Target, the YcgL domain-containing protein D6717_12510 from Gammaproteobacteria: MQCYVYRSSRKADTYVYLPRKDDFSDIPEELMRILGRLEFALEFELTPERRLAQEDPQQVLRSLEERGFHLQMPPQNEAPL

Starting binder, a nanobody numbered sequentially along its chain: QVQLQESGGGLVQAGGSLRLSCAASGSIEGVLFWDWDRQAPGKQRELVATIIGPILTDYADSVKGRFTISRDNAKNTVYLQMNSLKPEDTAVYYCNARKILRGGRSINYWGQGTQVTVSS

Folding the sequences together gives this model.
Amino acid sequence: MQCYVYRSSRKADTYVYLPRKDDFSDIPEELMRILGRLEFALEFELTPERRLAQEDPQQVLRSLEERGFHLQMPPQNEAPL
Amino acid sequence: QVQLQESGGGLVQAGGSLRLSCAASGSIEGVLFWDWDRQAPGKQRELVATIIGPILTDYADSVKGRFTISRDNAKNTVYLQMNSLKPEDTAVYYCNARKILRGGRSINYWGQGTQVTVSS
């Protein structure tokens, strides 16, 4: 399926994946407020076998099917300094 | 099939602190939002704090700077640290886990609530 990726203006390294370009209607208002403006970054074809840098493609597909979006957040860093 | 149990409520003097816990059991797959709500006598239930995933938080204006929501992923537990408590914070506090669905829908799982009473 075609996947559309948006960068959050307020939260560093935070992205939203959508199944339809510019259709933010499935994203809860609370999350939109936290993320601020979503800026289009890229689109690609997502398959269960697609390798992604930080995400599990099967989990992304489930999120898009069930919620209508997928939220990617930065990994938590517990290292000193 | 998420089961939630709150703890940590009680009676405290104004200016004091409490830490609420919400332990989740059962399958939490698909839960994205964790909320603390409260309901004072004669008032509507209101959202107090939300954590989305492990790190994205939001707060009601009335508690900003005083309350902190956090999550321990290893223990499937959500916390509400409540500092500088006021009598107006007196309420039953409820934990809520939400699975977000298409079309603006959600599945909500609620705990039984824990009483917080702040004396003047």
């Amino acid at each position: 399926m075609q996947c559309y990726v948006y960068r959050s203006s307020r939260k560093a390294d935070t992205y939203v994946y959508l199944p339809r370009k510019d259709d933010f209607s499935d994203i809860p208002e609370e999350l939109m407020r936290i993320l601020g403006r979503l800026e289009f970054a890229l689109e690609f074809e997502l398959t269960p076998e697609r390798r992604l840098a930080q995400e599990d493609p099967q989990q992304v597909l489930r999120s898009l099917e069930e919620r209508g979006f997928h939220l990617q957040m930065p990994p938590q860093n517990e290292a000193p300094l | 099939q998420v089961q939630l149990q709150e703890s940590g409520g009680g009676l405290v003097q104004a200016g004091g602190s409490l830490r609420l816990s919400c332990a989740a059991s059962g399958s939490i797959e698909g839960v994205l939002f964790w909320d603390w709500d409260r309901q004072a006598p004669g008032k509507q239930r209101e959202l107090v704090a939300t954590i989305i995933g492990p790190i994205l938080t939001d707060y009601a204006d009335s508690v900003k700077g005083r309350f902190t929501i956090s999550r321990d992923n290893a223990k499937n537990t959500v916390y509400l640290q409540m500092n500088s408590l006021k009598p107006e914070d007196t309420a039953v506090y409820y934990c809520n886990a939400r699975k977000i669905l298409r079309g603006g829908r959600s599945i909500n799982y609620w705990g039984q609530g824990t009483q917080v009473t702040v004396s003047s």

The target site has a hydrophobic patch (Pro28, Leu31, Ile34, Phe69, Leu71, Met73) and charged residues including Asp26, Glu30, Arg33, Glu66 and Arg67. All structures and binding effects here are computed, not measured.

Each step makes swaps in the reference, the best binder so far, and they are kept only if the variant ranks higher.

## Step 1: position 52

What does tyrosine in place of Ile52 do in CDR2?

Result: The design ranks far lower. Isoleucine rests against the target's Leu31 and Ile34, but with tyrosine no reliable binding arrangement emerges. The ring is probably too bulky for this spot.

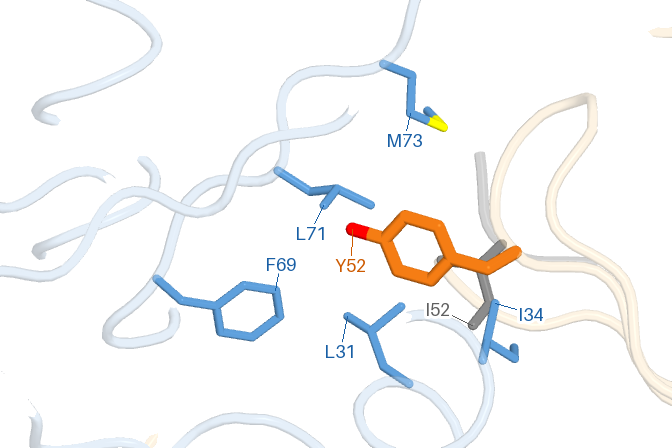
Tyrosine (new, orange) in place of Ile52 (old, gray), near target Leu31 and Ile34 (blue). Throughout, dashed lines are the polar contacts of just the one model drawn; the text goes by what most predictions agree on, which may be fewer bonds.

## Step 2: position 102

How does CDR3 take tyrosine in place of Arg102?

Result: The modelled interaction gets weaker. Tyrosine keeps the backbone hydrogen bond to target Glu66 and the packing along Glu66 to Gly68, and adds contact with Asp26. Losing a positive charge near these acidic residues may outweigh that gain.

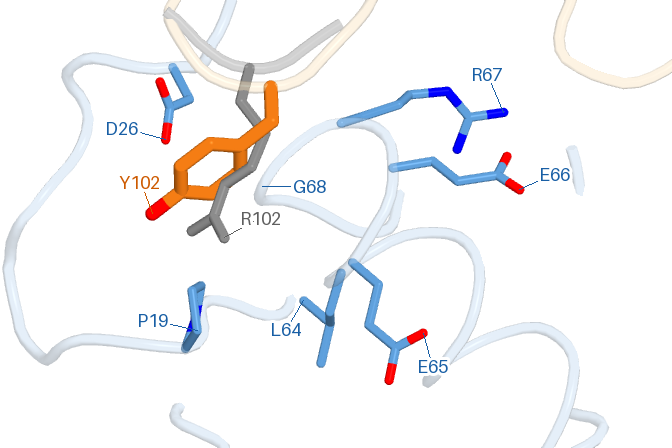
Tyrosine in place of Arg102, with target Asp26, Glu66 and Arg67.

## Step 3: positions 32 and 101

What about valine in place of Leu32 (CDR1) and isoleucine in place of Leu101 (CDR3)?

Result: This pair ranks lower. The shorter valine still meets target Arg67 but loses Phe69, while position 101 stays peripheral. Elsewhere, despite some new contacts, the binder loses its salt bridge to target Arg33 and its backbone bond to Glu66.

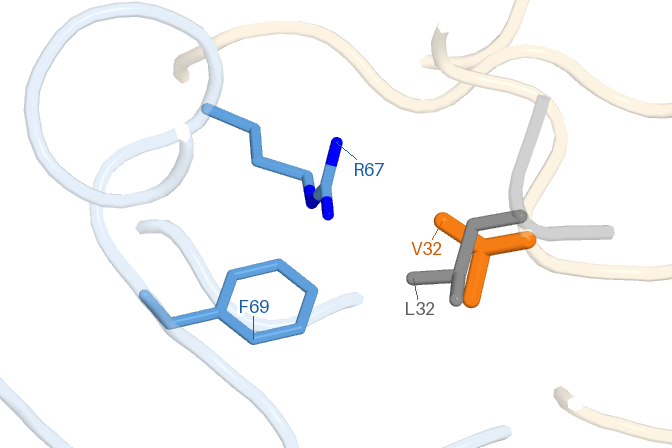
Valine in place of Leu32, with target Arg67 and Phe69.

## Step 4: positions 56 and 102

What follows from tryptophan in place of Leu56 (CDR2) and glutamine in place of Arg102?

Result: The ranking drops steeply, and the complex cannot be modelled with confidence. Leu56 nestles among target Lys11, Ile34, Leu71 and Met73, where tryptophan may not fit, but the lost arginine could also matter.

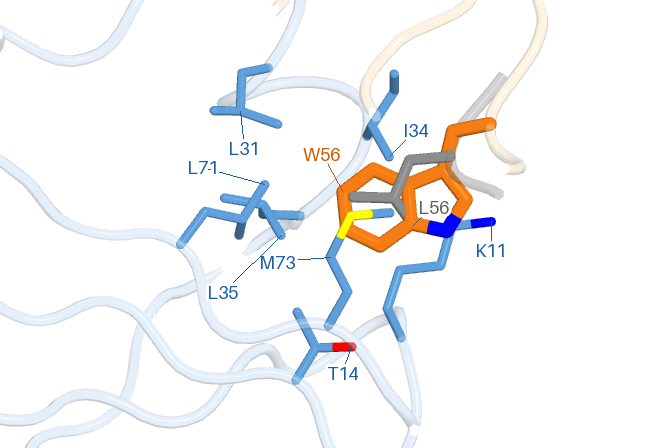
Tryptophan in place of Leu56, among target Lys11, Ile34, Leu71 and Met73.

## Step 5: positions 30 and 52

How does the binder fare with tryptophan in place of Gly30 (CDR1) and leucine in place of Ile52?

Result: It ranks much lower, with no dependable placement on the target. Gly30 only grazes target Arg67, so tryptophan adds considerable bulk there, while leucine changes the shape facing Leu31 and Ile34. Either could be responsible.

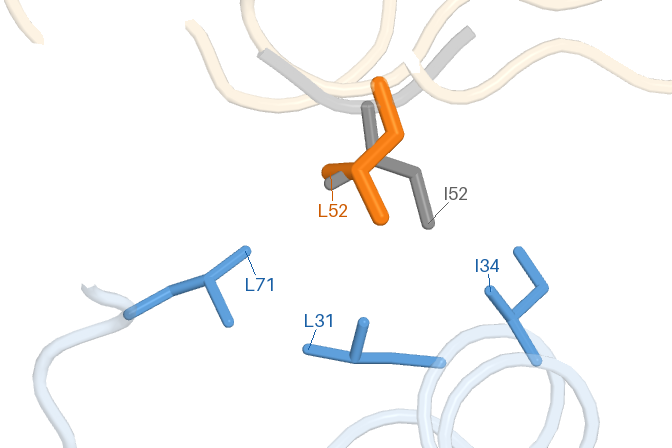
Leucine in place of Ile52, near target Leu31, Ile34 and Leu71.

## Step 6: positions 53 and 103

What happens with arginine in place of Gly53 (CDR2) and threonine in place of Gly103 (CDR3)?

Result: The modelled interaction weakens. Arginine packs against target Met73, which glycine merely brushes, and threonine keeps the backbone bond to Asp26. However, binder Ile52 shifts from target Leu31 and Ile34 to Leu71, suggesting that the added side chains unsettle the fit.

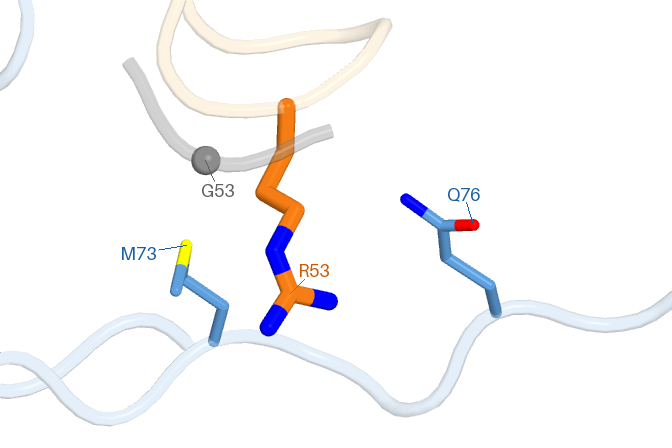
Arginine in place of Gly53, near target Met73 and Gln76, with the old binder superimposed on the new pose.

## Step 7: positions 100 and 102

How do tyrosine in place of Ile100 and lysine in place of Arg102 affect CDR3?

Result: The variant ranks far lower and has no trustworthy docked structure. Ile100 sits against target Pro28, Arg67 and Phe69. Since lysine preserves the charge at 102, crowding by tyrosine is plausible, though not tested alone.

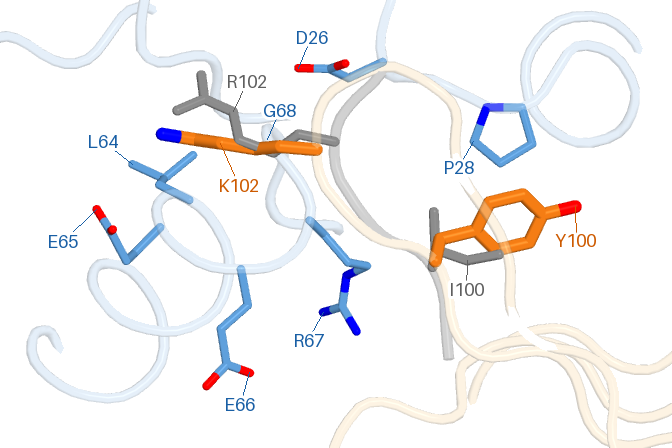
Tyrosine in place of Ile100 and lysine in place of Arg102, near target Pro28, Glu66 and Arg67.

## Step 8: positions 100 and 101

And glutamine in place of Ile100, with arginine in place of Leu101?

Result: These swaps rank lower. Polar glutamine keeps target Pro28 and Arg67 but loses Phe69, whose ring likely prefers a hydrophobic partner. Arginine, like leucine, hardly reaches the target, and CDR2 loses contact with target Leu71 and Pro74.

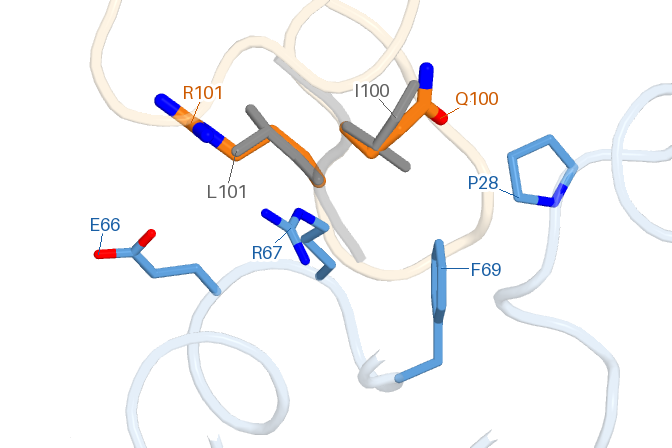
Glutamine in place of Ile100 and arginine in place of Leu101, near target Pro28, Arg67 and Phe69.

## Step 9: position 58

What is the effect of glycine in place of Asp58 in CDR2?

Result: A weaker modelled interaction. Aspartate forms a salt bridge with target Arg33 and leans on Ile34. Glycine gives up the bridge and most of that packing, which likely explains the decline.

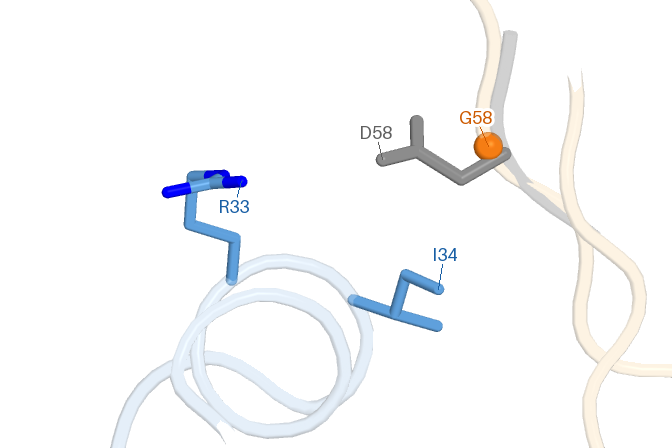
Glycine in place of Asp58, with target Arg33 and Ile34.

## Step 10: positions 100 and 102

Where do phenylalanine in place of Ile100 and isoleucine in place of Arg102 leave the design?

Result: It ranks far below the reference. Phenylalanine, although hydrophobic, loses target Phe69, so shape may matter at 100 too. Isoleucine keeps the backbone bond to target Glu66 but trades Gly68 for Glu65 and brings no positive charge.

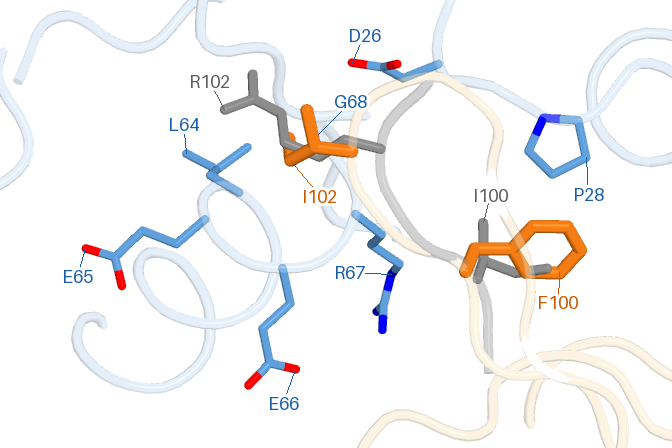
Phenylalanine in place of Ile100 and isoleucine in place of Arg102, near target Pro28, Glu65 and Glu66.

## Step 11: positions 102 and 103

What comes of aspartate in place of Arg102 and leucine in place of Gly103?

Result: The design ranks much lower, and its position on the target is uncertain. Aspartate may be repelled by target Glu65 and Glu66, and leucine may distort the backbone where glycine bonds to Asp26.

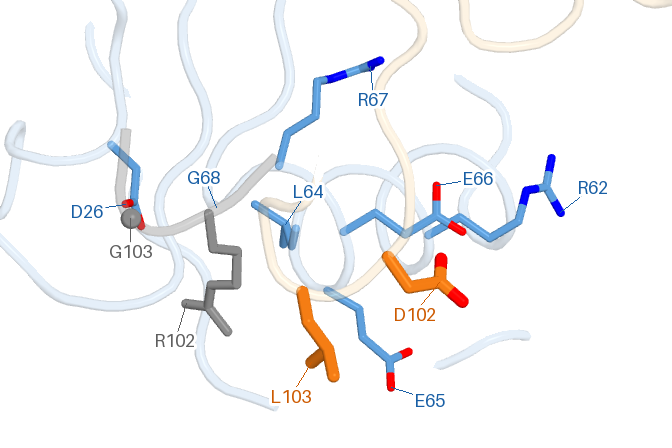
Aspartate in place of Arg102 and leucine in place of Gly103, near target Asp26 and Glu66, with the variant overlaid on the earlier pose.

## Step 12: position 52

What does valine in place of Ile52 do?

Result: The modelled interaction gets stronger, and this becomes the reference. Valine keeps target Leu31 and loses Ile34, so the contacts do not explain the gain. Given the tyrosine and leucine variants, a smaller branched side chain may simply fit more comfortably.

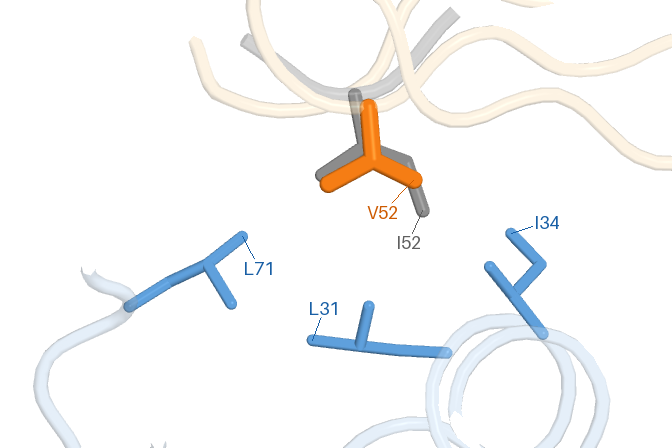
Valine in place of Ile52, near target Leu31 and Ile34.

## Step 13: positions 53 and 57

How does CDR2 respond to phenylalanine in place of Gly53 and methionine in place of Thr57?

Result: The ranking falls sharply. Like the old residues, these only skim target Met73 and Ile34 respectively, and binder Val52 loses target Leu31. That contact also vanishes in step 6, so bulk at 53 may displace its neighbour.

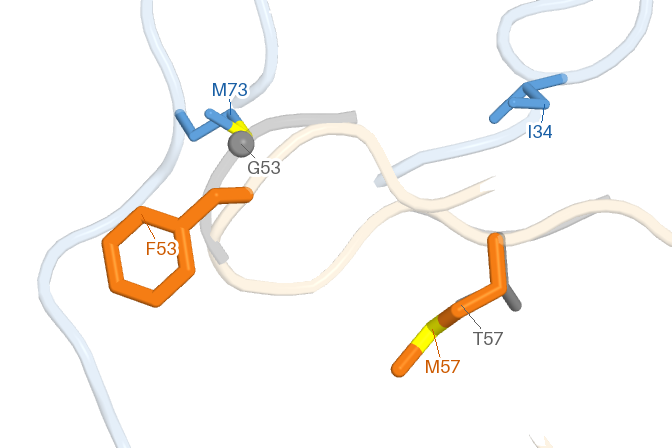
Phenylalanine in place of Gly53 and methionine in place of Thr57, near target Met73 and Ile34.

## Step 14: positions 54 and 104

What about tyrosine in place of Pro54 (CDR2) and lysine in place of Gly104 (CDR3)?

Result: The pair ranks higher and joins the reference. Tyrosine keeps target Met73, adds Gln76 and hydrogen-bonds to the Pro74 backbone. Where glycine scarcely meets target Asp26, lysine lies along Ser25, Asp26 and Ile27. Both broaden the interface, and either may contribute.

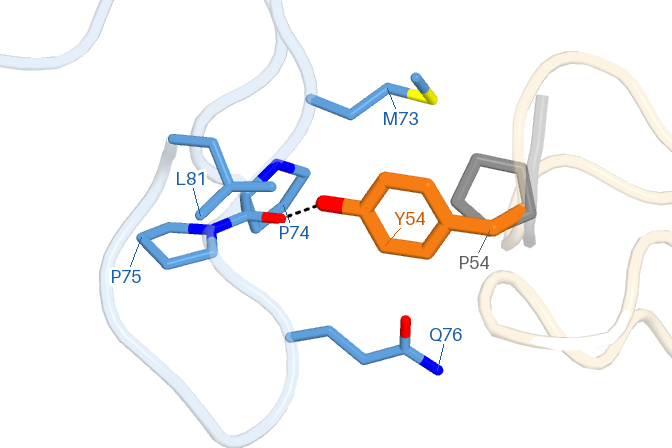
Tyrosine in place of Pro54, with target Met73, Pro74 and Gln76.

## Step 15: positions 30 and 99

What changes with methionine in place of Gly30 and arginine in place of Lys99 (CDR3)?

Result: The modelled interaction strengthens, and both swaps are kept. Flexible methionine lies against target Arg62 and Glu66, with a backbone hydrogen bond to Arg67. Arginine forms a salt bridge with Glu66, whereas lysine has no steady partner. Binder Leu101 now packs against that glutamate too. The credit cannot be divided between the swaps.

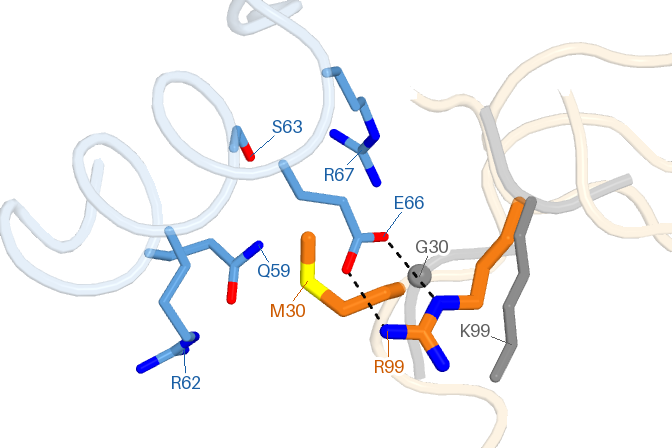
Methionine in place of Gly30 and arginine in place of Lys99, near target Arg62, Glu66 and Arg67.

## Step 16: positions 30 and 101

How do glutamine in place of Met30 and arginine in place of Leu101 compare?

Result: They rank lower, despite an extra hydrogen bond from glutamine to target Arg67 and a salt bridge from arginine to Glu66. Position 30 loses target Arg62, and the binder's framework Asn73 loses its hydrogen bond to target Gln76. The new polar contacts apparently do not repay these losses.

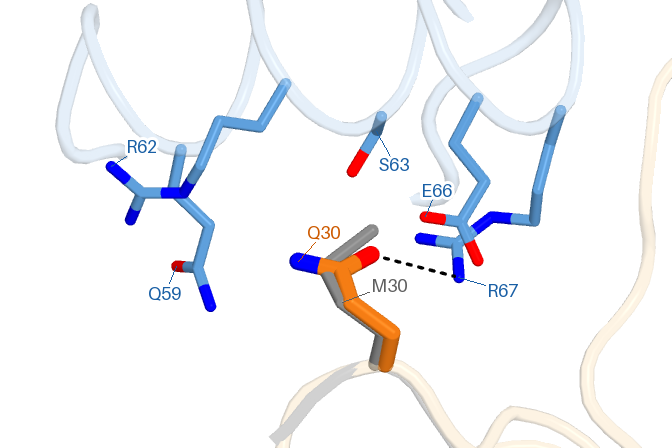
Glutamine in place of Met30, near target Arg62, Glu66 and Arg67.

## What the target wants

The best design comes from step 15 and carries Met30, Val52, Tyr54, Arg99 and Lys104. It ranks far higher than the start, with a confidently predicted interface.

Final sequence: QVQLQESGGGLVQAGGSLRLSCAASGSIEMVLFWDWDRQAPGKQRELVATIVGYILTDYADSVKGRFTISRDNAKNTVYLQMNSLKPEDTAVYYCNARRILRGKRSINYWGQGTQVTVSS

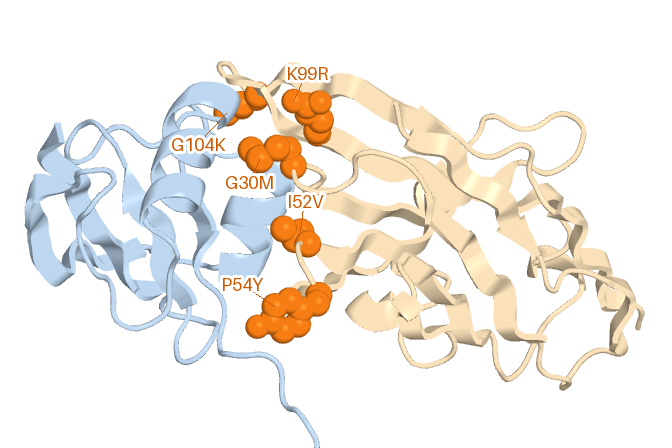
The final complex, with the target pale blue, the binder pale orange and the changed side chains as orange spheres.

The predictions favor modest hydrophobic side chains at the centre: binder Val52 against target Leu31, Leu56 against Ile34, Leu71 and Met73, and Leu32 and Ile100 against Phe69.

Around them, they favor complementary charges: binder Asp58 for target Arg33, Arg98 for Glu30, Arg99 for Glu66, and Arg102 near the acidic helix end. Longer or larger residues suit the rim, as with binder Met30, Tyr54 and Lys104, although each arrives with a second swap.

The predictions argue against a ring at binder position 52 and against removing Asp58 or Arg102. Less certainly, because the swaps are paired, they discourage rings at 100, tryptophan at 30 or 56, and replacing Gly53 or Gly103.